Client: The target is an antitoxin VbhA family protein from Rhodanobacteraceae, or possibly one domain of it: MRNEAEQEHLRRAFHSANSIVALEGWVPTSDALAIQERVIRGELTHDEAVAAHIEAARIAHEKRKTAD

The starting design is a 77-residue minibinder: MKEKDKKAFFIIIEALKSDDPKIDKELDGLYKEAKEENDDAMVDIVEQARKYRKTGDEEYKEAVLNLLAIFAAKLQE

Predicted structure:
């Protein structure tokens, strides 16, 4: 768990990172923002968030293959 | 951000935008460096970027961008 100062620092870090990526035309989905928020609160480690995104890509890829 | 981290960030962003084989060489260097440093997050980012470049499938691009956000946020710790 993170205290309020740590949460604010990390929230600003994610805001900055999302803004840079937005220049490439990407807007975070609600699911992506939810994962970021869990990391900010200390509910997920950075490594757990990475794993969650990789798994989401794998599932989405499998759905794409079956939808073709 | 450190100069090394800015360079990594730039290489990964270019990997999503360009099919220039020069970028594949840059990714190979980044992958090797990440492996040597035990930077599992960067290894994962490069692997997803390579999948996107080979398939064109948007789910891998989404993974790269989400992982970059986590990477950038971690650099501020």

Where do they meet?

Consultant: The structures and outcomes here are all computed, not measured. The binder's helix 4 lies against a mostly helical, largely nonpolar site that includes target A13, F14, A17, V21, W26, V50 and I54. Binder helices 1 and 3 add flanking contacts, and target E24, H61 and R64 offer polar partners. Each variant is made from the best design so far, the template, and compared with it.

Client: What do I70→P and K74→Q do?

Consultant: They are predicted to be severely damaging. In the template, binder I70 rests against target F14, H46, A49 and V50, and binder K74 against H46. The variant cannot be placed reliably on the target, so there are no new contacts to read. Proline lacks the backbone NH that a helix needs and probably disrupts helix 4, though the two mutations aren't separated.

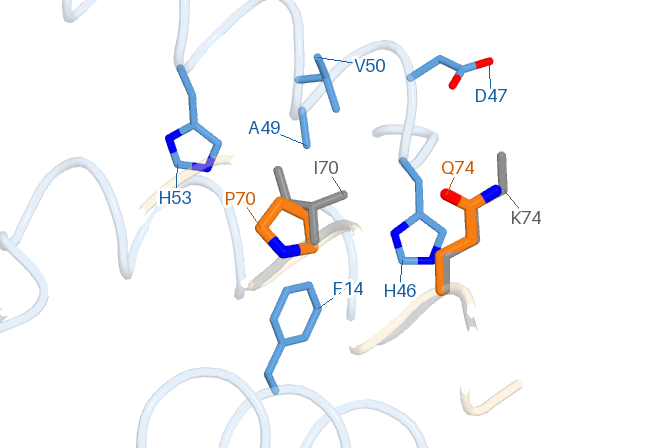
Binder I70→P and K74→Q, with old side chains gray, new ones orange, and target residues including F14, H46 and V50 blue. In every panel, a dashed line is a polar contact in that particular model; some don't hold up in repeat predictions, and the text doesn't count them.

Client: How about E59→L with Q76→L?

Consultant: That pair is expected to help, and it becomes the template. Near the end of helix 4, binder Q76 touches target A13 and makes a backbone hydrogen bond with target H9. L76 instead lies along target A13, S16 and A17, small residues that plausibly leave room for a leucine. At the helix's other end, L59 still meets target A60, H61 and R64, but gives up the glutamate's hydrogen bond and salt bridge. Either mutation could carry the gain.

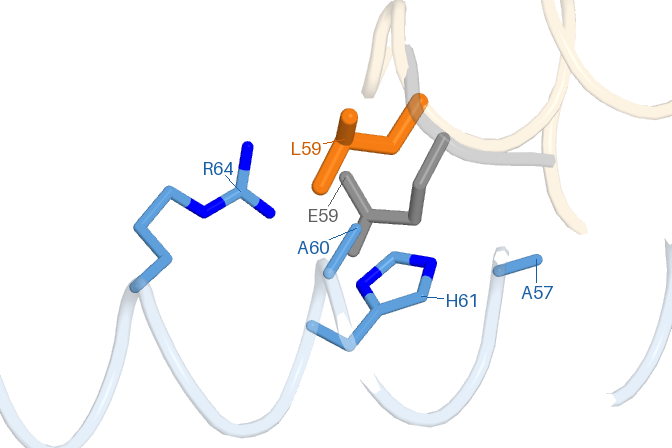
Binder E59→L beside target A57, A60, H61 and R64.

Client: And L59→E together with L65→Y?

Consultant: This is predicted to be advantageous, so both carry forward. Binder E59 recovers its hydrogen bond to target H61, its salt bridge with R64 and its contact with A57. In mid-helix 4, Y65 touches target V21 and W26 as the leucine does, and its ring may cover them more fully. The credit can't be divided.

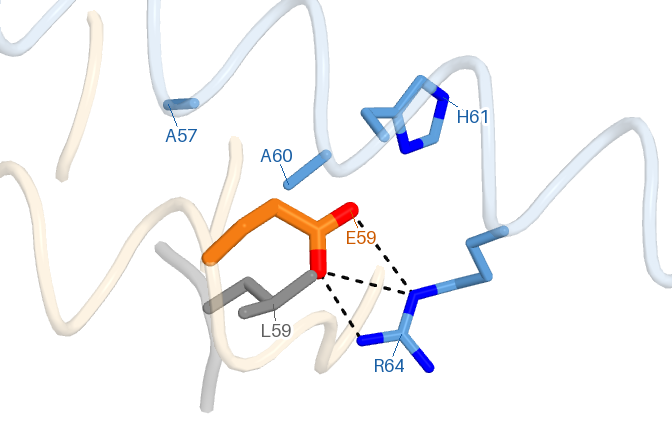
Binder L59→E with target A57, A60, H61 and R64.

Client: What happens with Q48→F and E77→R?

Consultant: They are expected to hurt badly. The binder's terminal E77 touches target L10 and hydrogen-bonds to target H46. Arginine keeps the L10 contact, but loses the bond and brings a positive charge close to target R2, which suggests repulsion. On helix 3, F48 extends the glutamine's contact with target I54 to A57, while binder L67 loses I54 and binder E59 and Y60 lose A57. The ring may be crowding its neighbours.

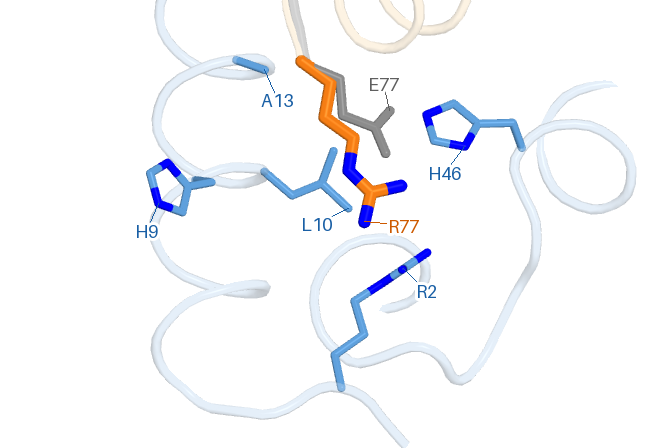
Binder E77→R near target R2, L10 and H46.

Client: What about A69→S alone?

Consultant: It is predicted to be damaging. Binder A69, on helix 4, sits against target W26. Serine keeps that contact and adds a hydrogen bond to target N18. Burying a hydroxyl means stripping away its water, and the new bond may not repay that cost.

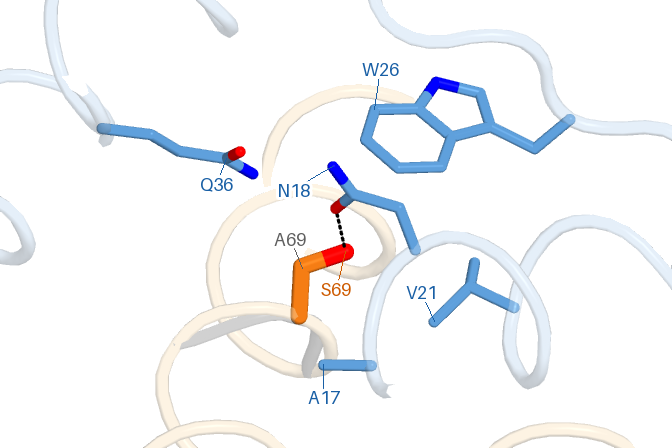
Binder A69→S among target A17, N18, V21 and W26.

Client: How does Q48→H with Y65→M fare?

Consultant: The combination is expected to hurt. Binder H48 still touches target I54, and M65 still touches target V21 and W26. Elsewhere, binder D44 loses target V50, and binder E59 and Y60 lose target A57. A flexible methionine may replace a flat ring poorly, but the histidine could equally be responsible.

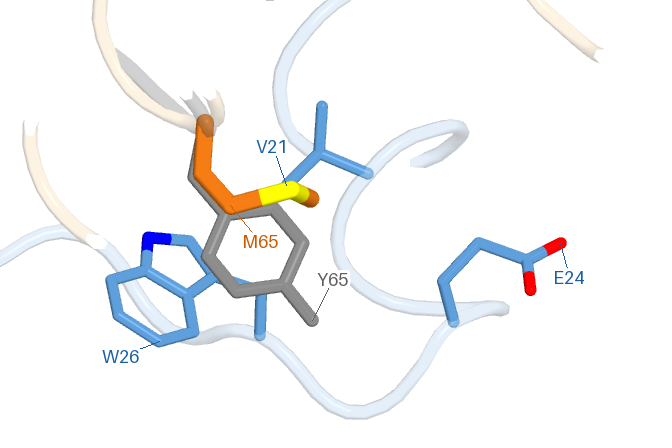
Binder Y65→M beside target V21, E24 and W26.

Client: Suppose the mutations are Y60→L and A73→Y?

Consultant: Heavy damage is predicted, and no dependable bound arrangement emerges. In the template, binder Y60 touches target A57 and hydrogen-bonds to H61, a bond that a leucine side chain cannot make. Further along helix 4, A73 fits against target A13 and F14, where a tyrosine may be too large. Both explanations are inferences from the old contacts.

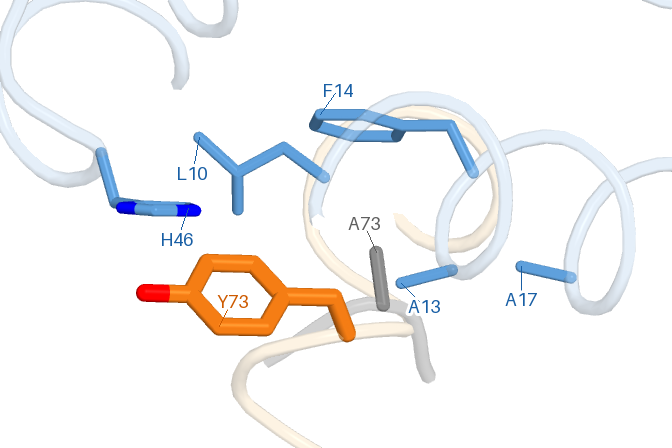
Binder A73→Y with target L10, A13, F14 and A17.

Client: And valines, Q48→V and Y65→V?

Consultant: These are expected to hurt a great deal. Binder V48 hardly reaches target I54, and V65 keeps target W26 but loses V21. Binder E62 also loses its hydrogen bond to W26, although other binder residues gain contact with that ring. Valine is short and branches near the backbone, so it probably sacrifices both reach and helix stability.

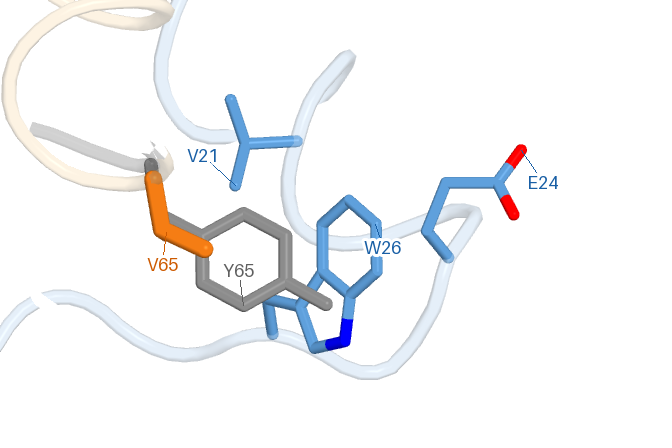
Binder Y65→V near target V21, E24 and W26.

Client: What comes of K17→L and A73→I?

Consultant: This variant is predicted to be strongly damaging. On helix 1, binder K17 forms a salt bridge with target E24, which leucine only grazes. I73 touches target A13 and F14 as alanine does, yet binder L67, A69 and K74 lose target I54, W26 and H46, respectively. Extra bulk may be propping helix 4 away from the site, though the missing charge pair could also matter.

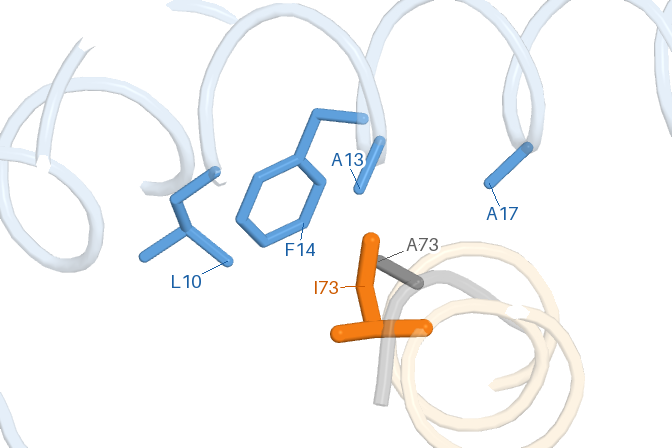
Binder A73→I facing target L10, A13, F14 and A17.

Client: What about F9→M and I13→L, both on helix 1?

Consultant: They are predicted to be tolerated, with no real change, so the template stays. Binder F9 contacts target I20 and V21, whereas methionine just brushes I20. Binder L13 meets target E24 much as isoleucine does. This flank seems able to lose some packing at little cost.

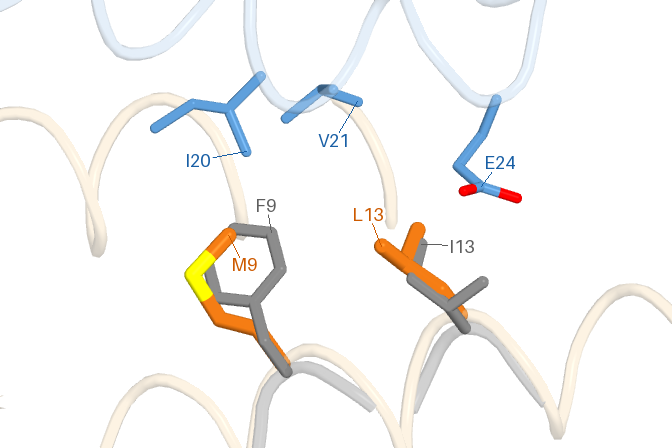
Binder F9→M and I13→L with target I20, V21 and E24.

Client: And A41→I by itself?

Consultant: It is expected to help, and it joins the template. Binder A41, on helix 3, has no consistent contact with the target, while isoleucine reaches target V50. The gain belongs to this one mutation, most likely because the longer side chain buries more of a nonpolar patch.

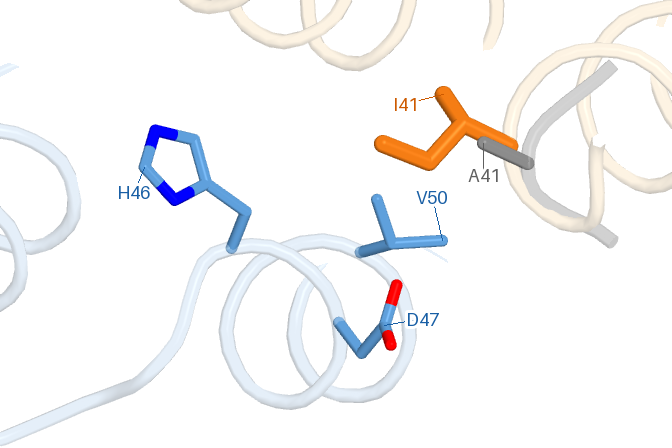
Binder A41→I beside target H46, D47 and V50.

Client: What do E59→D and K74→T change?

Consultant: They are expected to make little difference, and aren't kept. The shorter D59 holds on to target A60 and the salt bridge with R64, but lets go of A57 and H61. Binder T74 rests on target H46 as lysine does. Preserving the charge pair and the histidine contact may be enough.

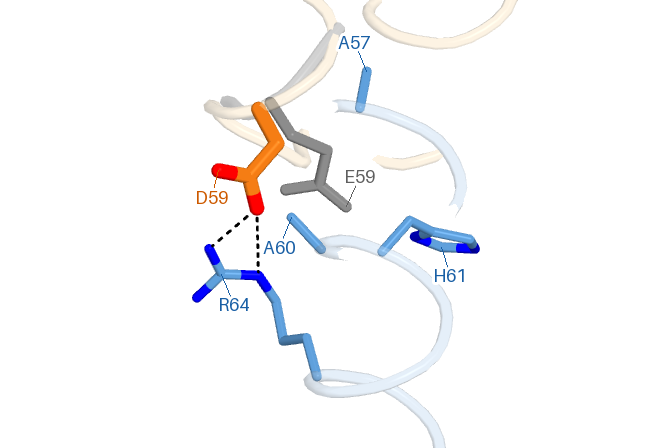
Binder E59→D near target A57, A60, H61 and R64.

Client: How about I13→N with E77→M?

Consultant: The pair is predicted to be tolerated but brings no gain, leaving the template as it is. Binder N13 keeps the isoleucine's contact with target E24, and M77 keeps the glutamate's contact with target L10. Both change polarity considerably, which suggests that neither position is tightly specified.

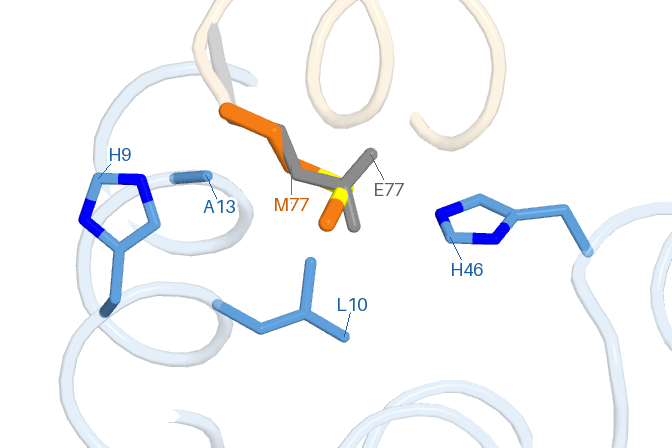
Binder E77→M with target H9, L10, A13 and H46.

Client: What is the prediction for N66→P?

Consultant: That mutation is expected to hurt. Binder N66 lies against target H53, and proline touches both H53 and W26. However, binder D57 loses a salt bridge with target R64, binder D44 loses target I54, and binder D40 comes near the like-charged target D47. A proline within helix 4 plausibly distorts it enough to shift distant contacts.

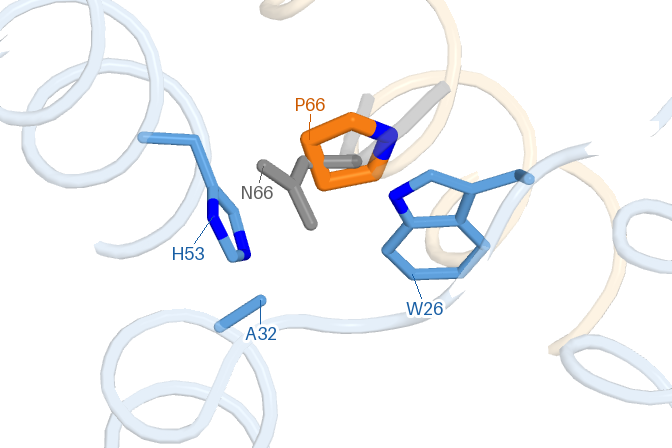
Binder N66→P among target W26, A32 and H53.

Client: And F9→Y with A72→L?

Consultant: Together they are predicted to be advantageous, and both enter the template. On helix 4, binder A72 touches only target A17, while leucine also reaches I20. Binder Y9 keeps target I20 but loses the phenylalanine's contact with V21. The leucine's added nonpolar packing is an appealing explanation, although no variant isolates it.

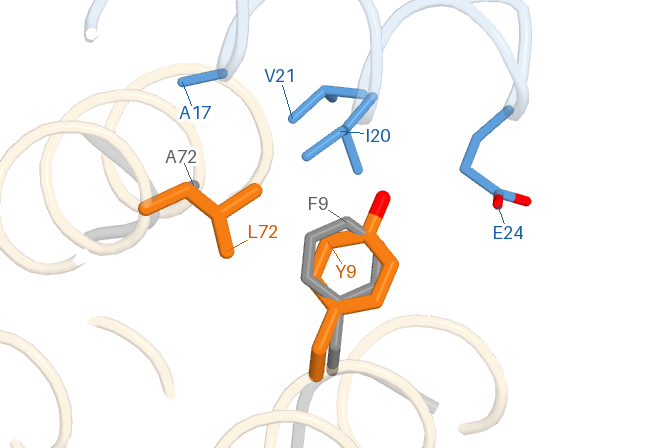
Binder F9→Y and A72→L beside target A17, I20, V21 and E24.

Client: What if E59→L is paired with K74→S?

Consultant: This pairing is expected to hurt. Binder L59 lies against target A60, H61 and R64 without the glutamate's hydrogen bond or salt bridge, and the short S74 scarcely reaches target H46. Since E59→L also appears in a favorable variant, either the serine causes this loss or Q76→L masks a cost in that earlier pair, or both.

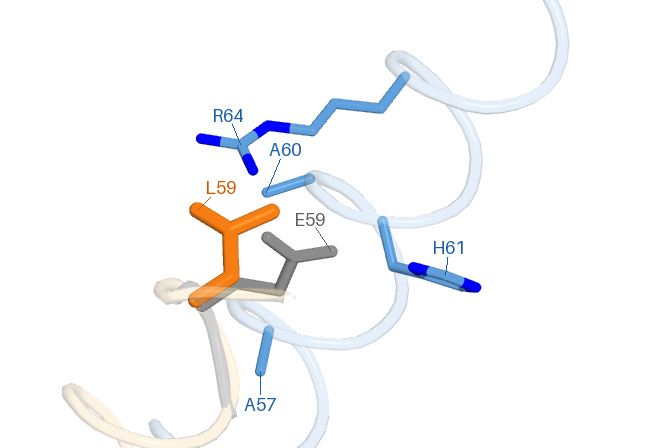
Binder E59→L with target A57, A60, H61 and R64.

Client: What about A63→D and L67→R?

Consultant: They are predicted to be very damaging. Binder L67, on helix 4, nestles against target V50, H53 and I54. Arginine keeps V50 and I54 and hydrogen-bonds to the V50 backbone, but loses H53. Binder D63, like the alanine, only skims the target near H53 and A57. Both put charge against a mostly nonpolar surface, where shedding water is probably costly.

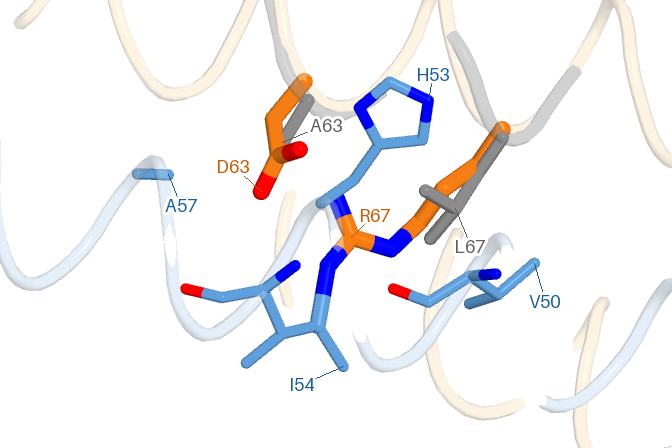
Binder L67→R and A63→D facing target V50, H53, I54 and A57.

Client: How do E59→A and A63→V compare with the template?

Consultant: They are predicted to be tolerated, coming out about level, and aren't adopted. Binder A59 retains only target A57, giving up the polar links to H61 and R64. Binder V63 turns the alanine's glancing contact into packing against target H53, I54 and A57. A gain may offset a loss, or neither may matter much.

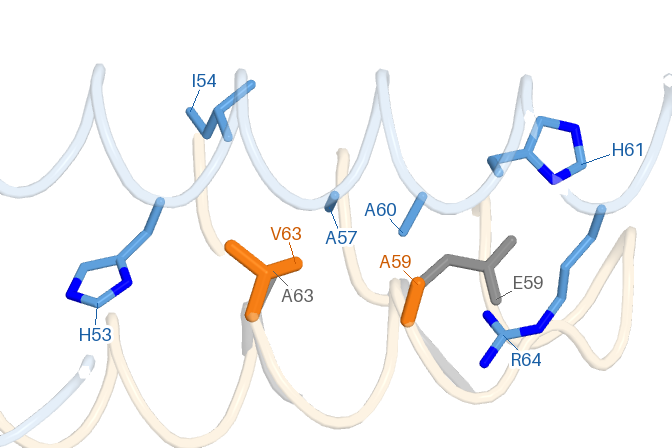
Binder E59→A and A63→V with target H53, I54, A57, H61 and R64.

Client: And Y9→W with K74→N?

Consultant: These are expected to hurt. Binder W9 spreads beyond the tyrosine's contact with target I20 to V21 and E24. Binder N74, though, nearly loses target H46, and binder E77 loses its hydrogen bond to that histidine. The resemblance to K74→S points toward H46, but the bulky tryptophan can't be excluded.

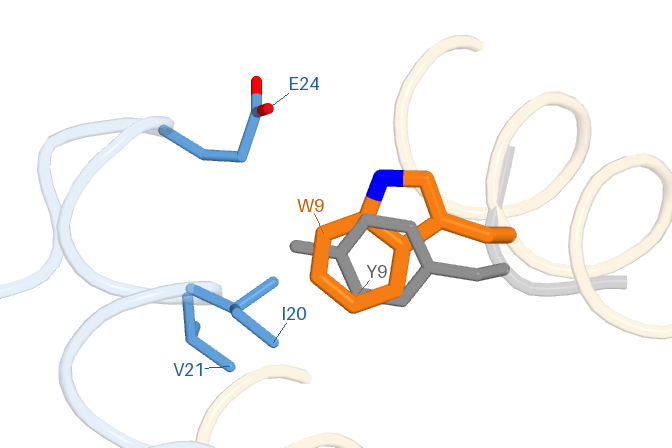
Binder Y9→W near target I20, V21 and E24.

Client: Which design is best overall?

Consultant: The one carrying F9→Y, A41→I, L65→Y, A72→L and Q76→L. It is predicted to be far better than the start, and its interface is modelled with confidence. Its sequence is: MKEKDKKAYFIIIEALKSDDPKIDKELDGLYKEAKEENDDIMVDIVEQARKYRKTGDEEYKEAVYNLLAIFLAKLLE

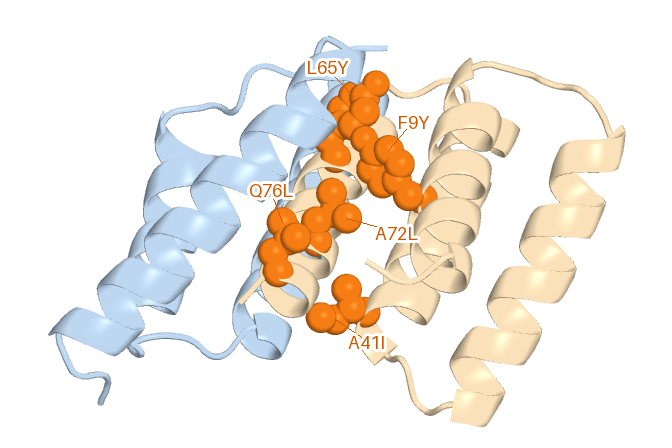
The whole final complex, with the target pale blue, the binder pale orange, and side chains that differ from the start as orange spheres.

Client: So what does this target want from a binder?

Consultant: The predictions favor an unbroken helix 4 with a nonpolar face. Binder Y65 covers target V21 and W26, binder L67 and I70 cover the patch around target V50, and binder L72 and L76 lie along the target helix from A13 to I20. On helix 3, I41 adds packing against target V50, the only gain traced to a single mutation. Alanine is favored at binder positions 69 and 73, and glutamine at 48, although 48 and 73 change only alongside other mutations.

Around that core, the favored design pairs binder K17 with target E24 and binder E59 with target R64, though the latter pairing can be lost when V63 is present. Binder position 74 seems to need a side chain that stays on target H46, as lysine and threonine do, while positions 9, 13 and 77 allow some variety.

The predictions argue against proline in helix 4 and serine at binder position 69. With less certainty about individual causes, they also disfavor bulk at 73, valines at 48 and 65, charges at 63 and 67, and a positive residue at 77 near target R2.